# Mutating a nanobody against a Parabacteroides RelE/ParE family toxin

The target was a RelE/ParE family toxin from a type II toxin-antitoxin system of Parabacteroides. The site was a mostly helical surface with a stretch of strand, mixing hydrophobic, polar and charged side chains. All structures and binding outcomes here were computed, and none was measured.

Target sequence: MTIKWSKSAKKDLDNIYDFYSNHSEMLATKIYNSLIDDADRLLQFPFMAPKELLLTDEAKEYRSLISNKHYKIIYYVKRNTIRIAAVWDCRQNTKRLKKLFNH

Starting nanobody: QVQLVESGGGMVQPGGSLRLSCAASGFTFSDYAMSWVRRAPGKGPEWVSDIYRSGHTKWYADSVKGRFTISRDNAKNTLYLQMNSLKPEDTALYYCARYLGGRRGKLDHWGQGTQVTVSS

The predicted pose of the binder on its target:
């Protein structure tokens, strides 16, 4: 079982770090590490997080793992690989989440 | 004092392989993500690859994806870069660096670099 972060998901991580680093580099590092550590748990339990109900129309079966209380790590499993598609702030408008996955 | 010492560079023909090593000391290596960055003659630094502290999550620049493999041994405090199918465009001084996160960020400590030269 391996884990891969999409370019979009990496950009989400970097944006989150940059947001908090304007105030505290220590806090930014802690949140960044916590997001990746939480995703790494999926290596042992790939299906631990529930299906993402806002993305049920998509061809892939997306799941969302809550991290740091208000972030969703959006992922799916394909063959022997966990694929991280996005890191989403749950406080944002849900229509924006659907747009990221709908063209 | 954070120290990063790269080794394993050299001259190689196109299509060849090299394995770079970076020995880390003066900090808890297993707590930090690490990066490889390269600087070609007359160019600015170019990001090559990142590896998270666990060793499970890795990222690659498009220019090296499928040819290079980053790895780490946290018990030996060593970072590695396996470089296969080398091209003349890979000629550069290769640095290992400690990575904190973010797009702007943040490679807070660098090694001295090891030279890789790919030529016929």
């Amino acid at each position: 079982m391996t884990i891969k972060w999409s370019k979009s998901a990496k950009k989400d991580l970097d944006n989150i770090y940059d947001f908090y680093s304007n105030h505290s580099e220590m806090l930014a590092t802690k949140i960044y590490n916590s997001l990746i550590d939480d995703a790494d748990r999926l290596l042992q339990f790939p299906f631990m997080a529930p299906k993402e109900l806002l993305l049920t129309d998509e061809a892939k079966e997306y799941r969302s793992l809550i991290s740091n209380k208000h972030y969703k790590i959006i992922y799916y499993v394909k063959r022997n690989t966990i694929r991280i598609a996005a890191v989403w702030d749950c406080r944002q408008n849900t229509k924006r989440l659907k747009k990221l996955f709908n063209h | 004092q954070v120290q990063l010492v790269e080794s394993g560079g050299g001259m190689v023909q196109p299509g060849g392989s090299l394995r770079l090593s970076c020995a880390a000391s003066g900090f808890t290596f297993s707590d930090y993500a690490m990066s490889w960055v390269r600087r070609a003659p007359g160019k600015g630094p170019e990001w090559v690859s990142d590896i998270y502290r666990s060793g499970h999550t890795k990222w690659y620049a498009d220019s090296v994806k499928g040819r290079f493999t980053i790895s780490r041994d946290n018990a030996k405090n060593t970072l590695y870069l396996q470089m296969n199918s080398l091209k003349p465009e890979d000629t550069a001084l290769y640095y290992c660096a400690r990575y904190l996160g973010g797009r702007r960020g943040k490679l807070d400590h660098w090694g001295q670099g090891t030279q890789v030269t790919v030529s016929s």

Numbering is sequential along each chain and follows no antibody scheme. In the starting model, the nanobody's CDR2 loop supplied most of the contacts, including Trp59 against target Trp5, Lys10 and Leu13. From CDR3, Arg103 reached target Asp14 and Asn15. Each variant was compared with the working design, meaning the best one up to that point.

## Y52Q+L100W

Predicted affinity fell sharply with Y52Q+L100W. Binder Tyr52 had rested against target Asn33, Ile36 and Asp37, hydrogen bonding to Asp37 and the Asn33 backbone, while Leu100 in CDR3 only grazed target Tyr17, Thr29 and Tyr32. The variant could not be placed reliably. Either the missing ring or the bulkier tryptophan could have been responsible.

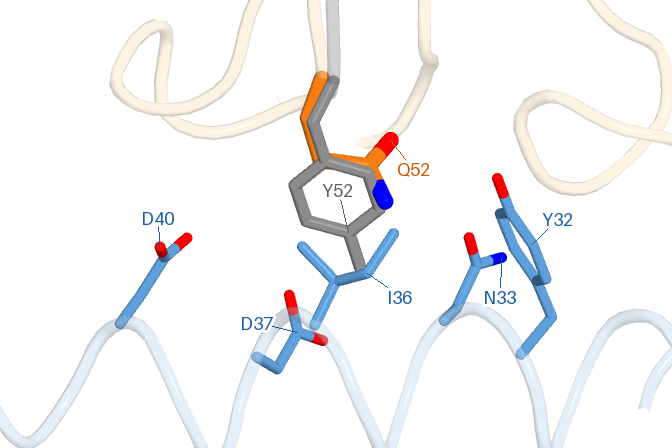
Y52Q near target Asn33, Ile36 and Asp37, with the old side chain in gray, the new one in orange and target residues in blue. Here and below, any dashes link polar atoms that lie close in one sampled model; the text follows the consensus of the predictions, so the two can differ.

## T57Y+G101P

T57Y+G101P underperformed badly in silico. Binder Thr57 in CDR2 had contacted and hydrogen bonded to target Trp5, and Gly101 in CDR3 had brushed target Tyr17 and Tyr32. No dependable binding mode remained. Tyrosine may have crowded Trp5, or proline may have restricted the CDR3 backbone.

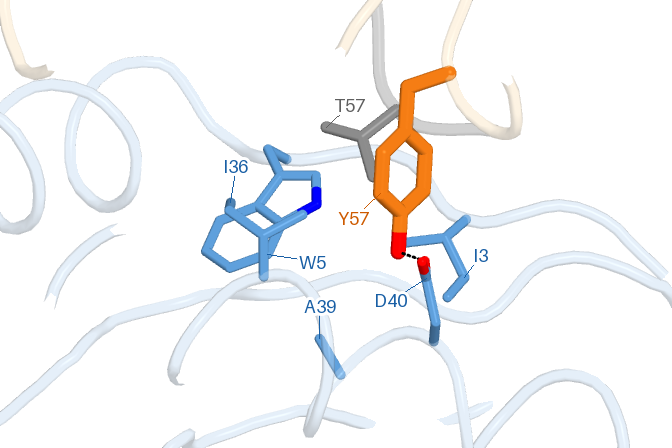
T57Y beside target Trp5, Ile36 and Asp40.

## Y52D+S54N

The predicted effect of Y52D+S54N was strongly negative, and the complex became uncertain. The pair replaced the binder's Tyr52 ring and the Ser54 hydroxyl that had hydrogen bonded to target Asp40. A carboxylate near target Asp37 and Asp40 would probably be repelled, although neither mutation was tested alone.

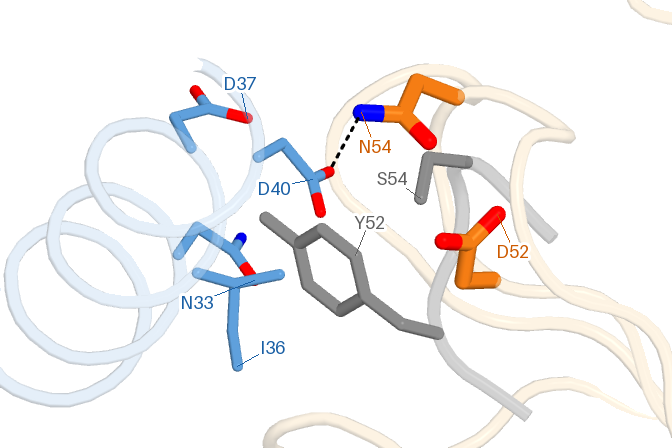
Y52D+S54N with target Asn33, Ile36, Asp37 and Asp40.

## T57V

T57V left predicted affinity essentially unchanged and was not kept. Valine resembles threonine in shape, with a methyl in place of the hydroxyl. Binder Val57 lost the hydrogen bond to target Trp5 but stayed against that residue and also met Ile36, so nonpolar contact may have made up the difference.

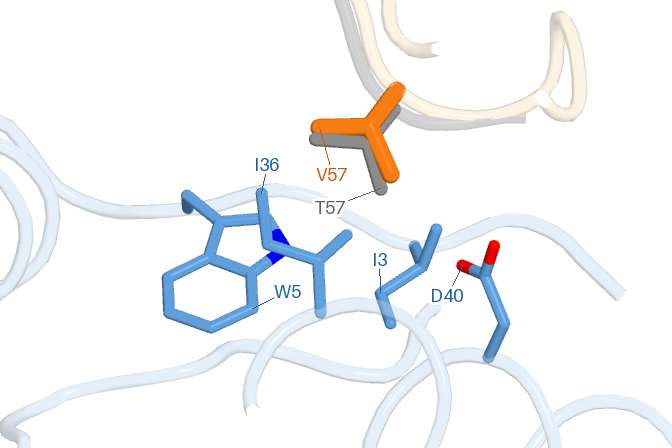
T57V among target Ile3, Trp5, Ile36 and Asp40.

## Y52R

Y52R was expected to reduce affinity greatly. No reliable arrangement replaced the contacts of binder Tyr52 with target Asn33, Ile36 and Asp37. A positive charge might look attractive beside Asp37, but this single mutation suggested that a broad aromatic face suited the helix better than a flexible, charged chain.

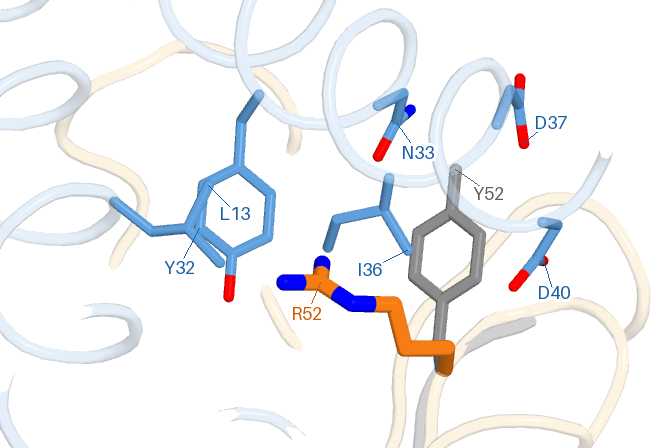
Y52R, laid onto the earlier design's pose, near target Asn33, Ile36 and Asp37.

## G101I

With G101I, predicted affinity fell. Binder Gly101 had lain just within reach of target Tyr17 and Tyr32, and the isoleucine variant had no well-defined placement. A branched side chain may have lacked room there, or disfavored a loop shape that glycine adopts easily.

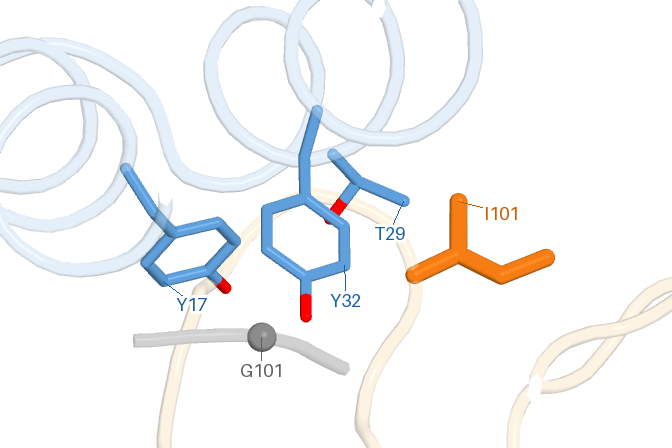
G101I, superimposed on the earlier design's pose, with target Tyr17, Thr29 and Tyr32.

## R53N+Y99W

R53N+Y99W had a large negative predicted effect. Binder Arg53 in CDR2 had leaned on target Asn33 and formed a salt bridge with Asp37, whereas Tyr99 in CDR3 only skimmed target Lys10, Asp14 and Tyr32. Asparagine cannot supply that charge pair, but with two mutations and no trustworthy complex, the cause stayed open.

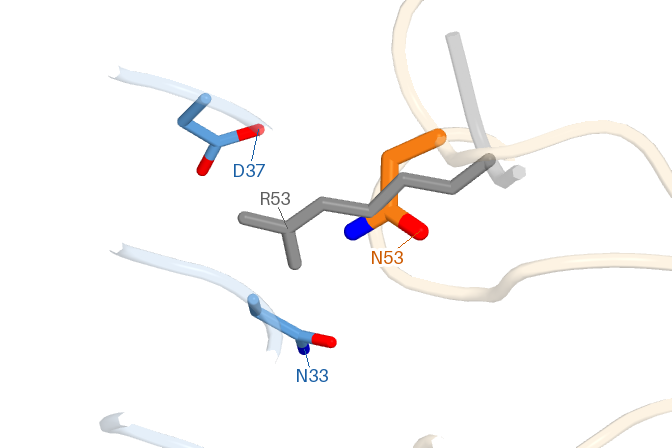
R53N opposite target Asn33 and Asp37.

## H56G

Predicted affinity rose with H56G, and this variant became the working design. Binder His56 in CDR2 had pressed against target Asp40 and Leu43, while glycine made only glancing contact with these and Ile3.

The gains appeared elsewhere. Binder Thr57 formed a backbone hydrogen bond to target Asp40, and binder Leu100 formed one to target Asn33. Binder Tyr52 picked up target Tyr32 while giving up its hydrogen bonds and its packing against Asp37. Removing the imidazole probably let the loops settle differently, a reminder that a side chain can touch the target and still be in the way.

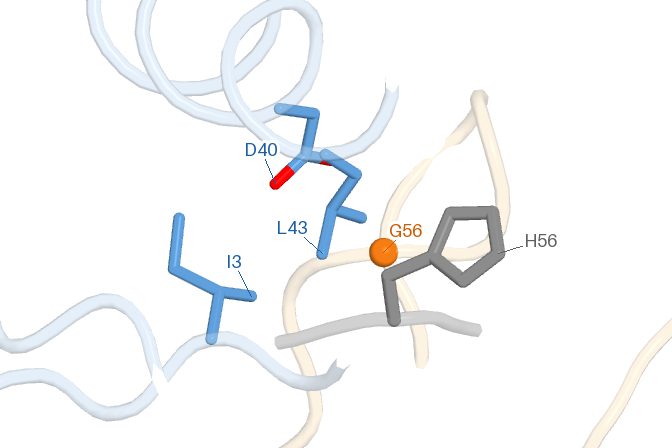
H56G next to target Ile3, Asp40 and Leu43.

## G56Y+G102K

Against the new working design, G56Y+G102K underperformed by a wide margin in silico. Binder Gly56 had sat lightly by target Asp40 and Leu43, and Gly102 in CDR3 had made a backbone hydrogen bond to target Asn33. The variant found no convincing orientation, perhaps because a large side chain at either position prevented a close approach.

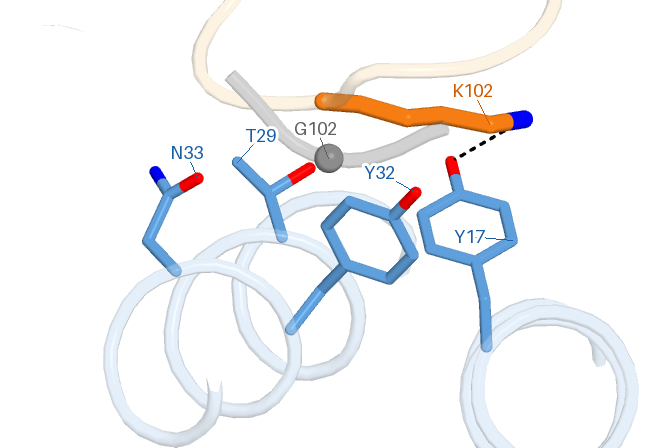
G102K with target Tyr17, Thr29, Tyr32 and Asn33.

## R53T+S54K

R53T+S54K was expected to reduce affinity. Binder Thr53 lost arginine's salt bridge to target Asp37 and its contact with Asn33, and binder Lys54 lost serine's hydrogen bond to target Asp40. Each new residue scarcely reached its aspartate, so moving the positive charge along the loop did not recreate the pairing. Binder Arg103 also came off target Tyr32.

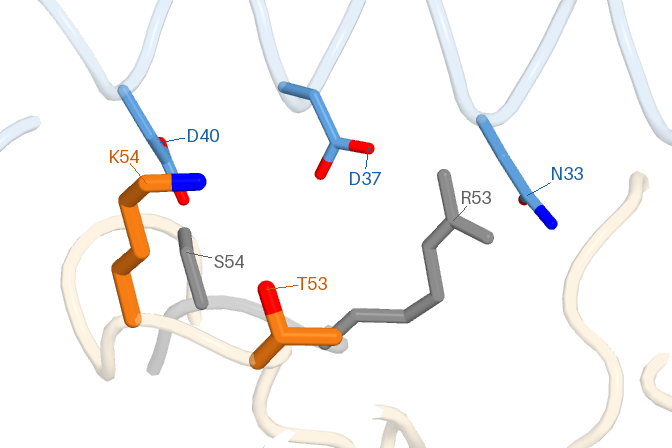
R53T+S54K facing target Asn33, Asp37 and Asp40.

## L100A

Predicted affinity dropped steeply with L100A. Binder Leu100 had made a backbone hydrogen bond to target Asn33, which alanine could in principle keep, yet Ala100 held no persistent contact. Binder Gly102 also lost its bond to Asn33, and binder Arg103 lost its packing and salt bridge with target Asp14. The leucine side chain may therefore have helped hold CDR3 in shape.

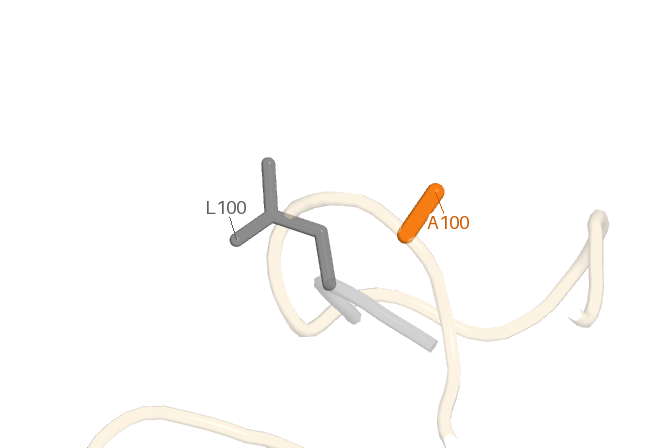
L100A, with the old binder laid onto the new pose and no target residue close enough to draw.

## Y52W+L107A

Y52W+L107A outperformed the working design in silico and was carried forward alongside H56G. Binder Tyr52 had been lying against target Tyr32 and Ile36, whereas Trp52 covered Asn33 and Ile36 and hydrogen bonded to Asp37. Nearby, binder Ser54 gained packing against target Asp40, and binder Arg53 lost its contact with target Asn33.

An indole offers a wide surface and an NH donor, which plausibly suited this mixed patch. Position 107 in CDR3 had no lasting target contact before or after, but it could have acted indirectly, so the gain belonged to the pair.

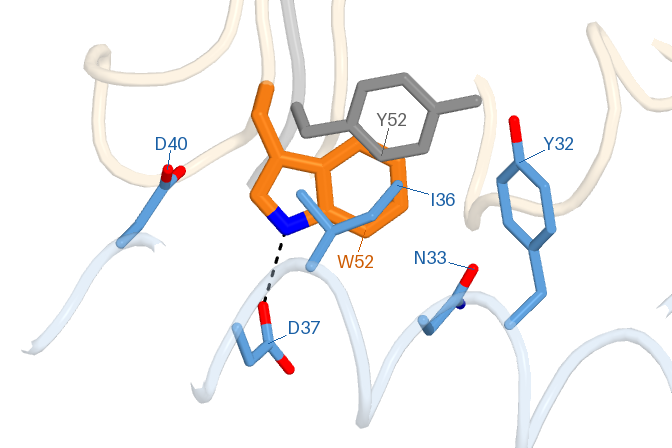
Y52W against target Tyr32, Asn33, Ile36 and Asp37.

## A33I

The predicted effect of A33I was negative. Binder position 33, in CDR1, made no consistent contact with the target as either alanine or isoleucine, so the contacts did not explain the result.

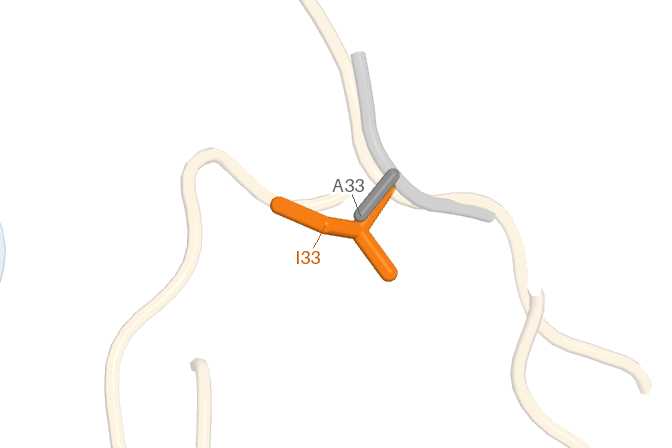
A33I in the binder, with no target residue near enough to show.

## G102L

G102L lowered predicted affinity. The backbone hydrogen bond from binder Gly102 to target Asn33 disappeared, and leucine offered only a faint touch on target Tyr32 in exchange. Glycine's small size or flexibility probably allowed the geometry that bond needed.

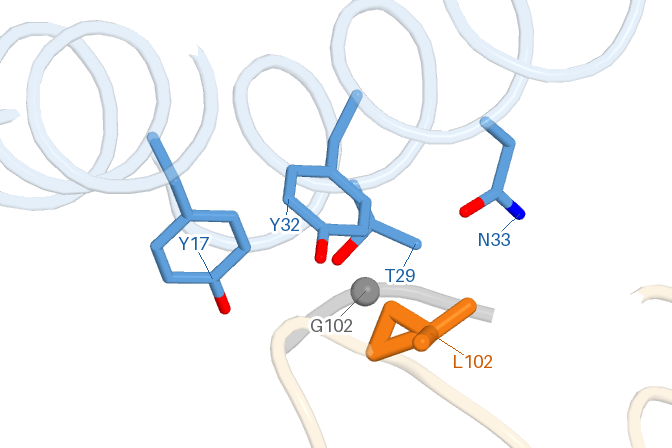
G102L near target Tyr17, Thr29, Tyr32 and Asn33.

## G56H+L100D

G56H+L100D underperformed in silico. Restored binder His56 contacted target Leu43, but the backbone hydrogen bond between binder Thr57 and target Asp40 vanished, mirroring H56G. Binder Asp100 kept the backbone bond to target Asn33. That pattern pointed toward the histidine, although a cost from the aspartate could not be excluded.

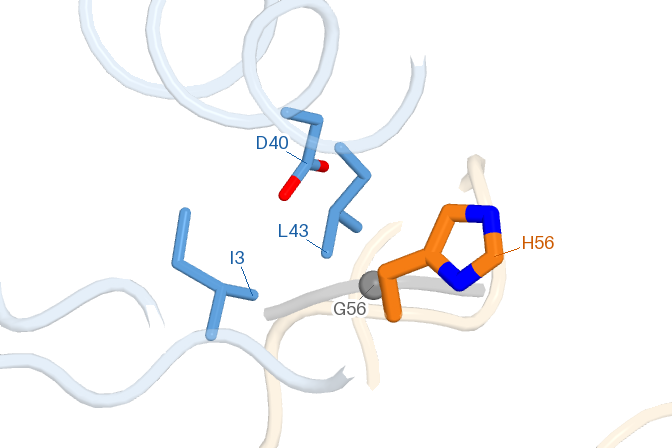
G56H alongside target Ile3, Asp40 and Leu43.

## W52N+G102Y

A large fall in predicted affinity followed W52N+G102Y. Binder Trp52 had engaged target Asn33, Ile36 and Asp37, and the backbone of binder Gly102 had bonded to Asn33. The new complex was too uncertain to interpret, but the result agreed with earlier losses on removing the ring at 52 or enlarging 102.

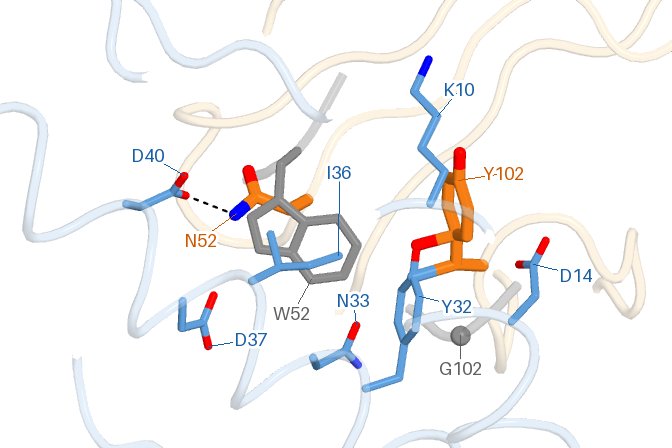
W52N+G102Y with target residues including Tyr32, Asn33, Ile36 and Asp37.

## R53K

R53K was about neutral for predicted affinity, and the working design kept arginine. Binder Lys53 preserved the salt bridge to target Asp37 and nestled against it. Target Asp40 lost its packing with binder Ser54 and its backbone bond with binder Thr57, at no apparent net cost. Either positive side chain seemed adequate.

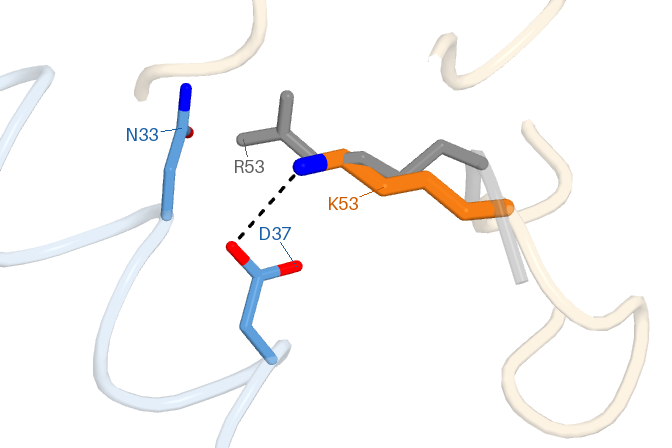
R53K beside target Asn33 and Asp37.

## R53E

R53E was expected to reduce affinity severely, and it gave no credible complex. It put a negative charge where binder Arg53 had paired with target Asp37, probably turning attraction into repulsion. Together with R53K, this suggested that the sign of the charge mattered more than the exact side chain.

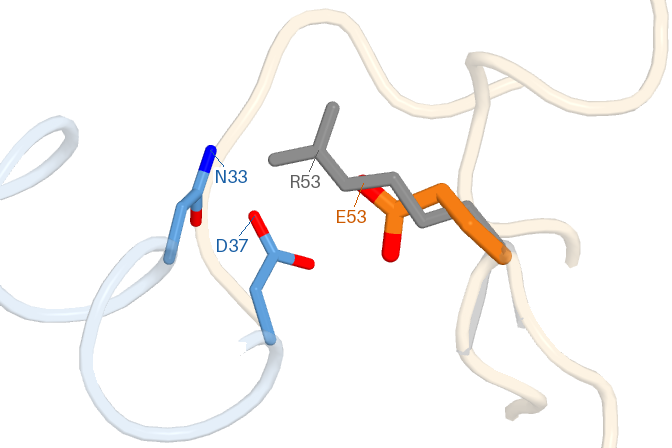
R53E, overlaid on the earlier design's pose, with target Asn33 and Asp37.

## Y52W+H56G+L107A and what the target wants

The best design overall carried Y52W+H56G+L107A. It far outperformed the starting nanobody in silico, and its interface was modelled with moderate confidence.

Final nanobody: QVQLVESGGGMVQPGGSLRLSCAASGFTFSDYAMSWVRRAPGKGPEWVSDIWRSGGTKWYADSVKGRFTISRDNAKNTLYLQMNSLKPEDTALYYCARYLGGRRGKADHWGQGTQVTVSS

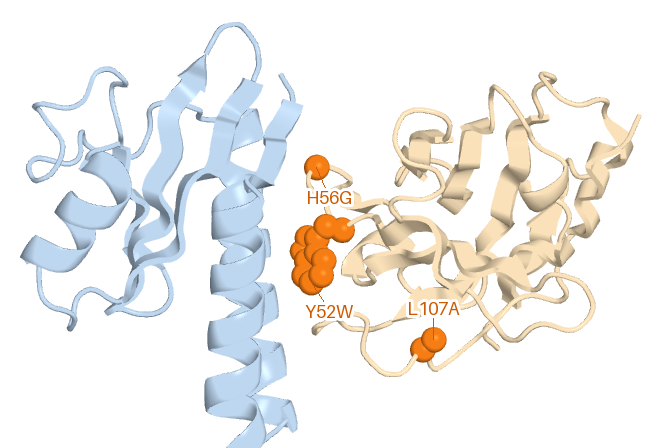
The whole final complex, with the target in pale blue, the binder in pale orange and the side chains that differ from the start as orange spheres.

In CDR2, the predictions favor an aromatic residue at 52 over target Asn33 and Ile36, with tryptophan also bonding to Asp37. They favor arginine or lysine at 53 opposite target Asp37, glycine at 56, and a compact branched residue at 57 against target Trp5. Binder Ser54 hydrogen bonded to target Asp40 and looks worth keeping, though it was only changed in pairs.

In CDR3, they favor leucine at 100 and glycines at 101 and 102, a stretch that made backbone hydrogen bonds to target Asn33. Binder Trp59 and Arg103 were never varied, so their importance is inferred from contacts alone. Trp59 lay against target Trp5, Lys10, Leu13 and Ile36, while Arg103 met target Tyr17 and Tyr32 and formed salt bridges with Asp14 and Asp18.

The predictions argue against losing the binder's ring at 52, reversing the charge at 53, trimming 100 to alanine, or adding bulk at 33, 56, 101 or 102.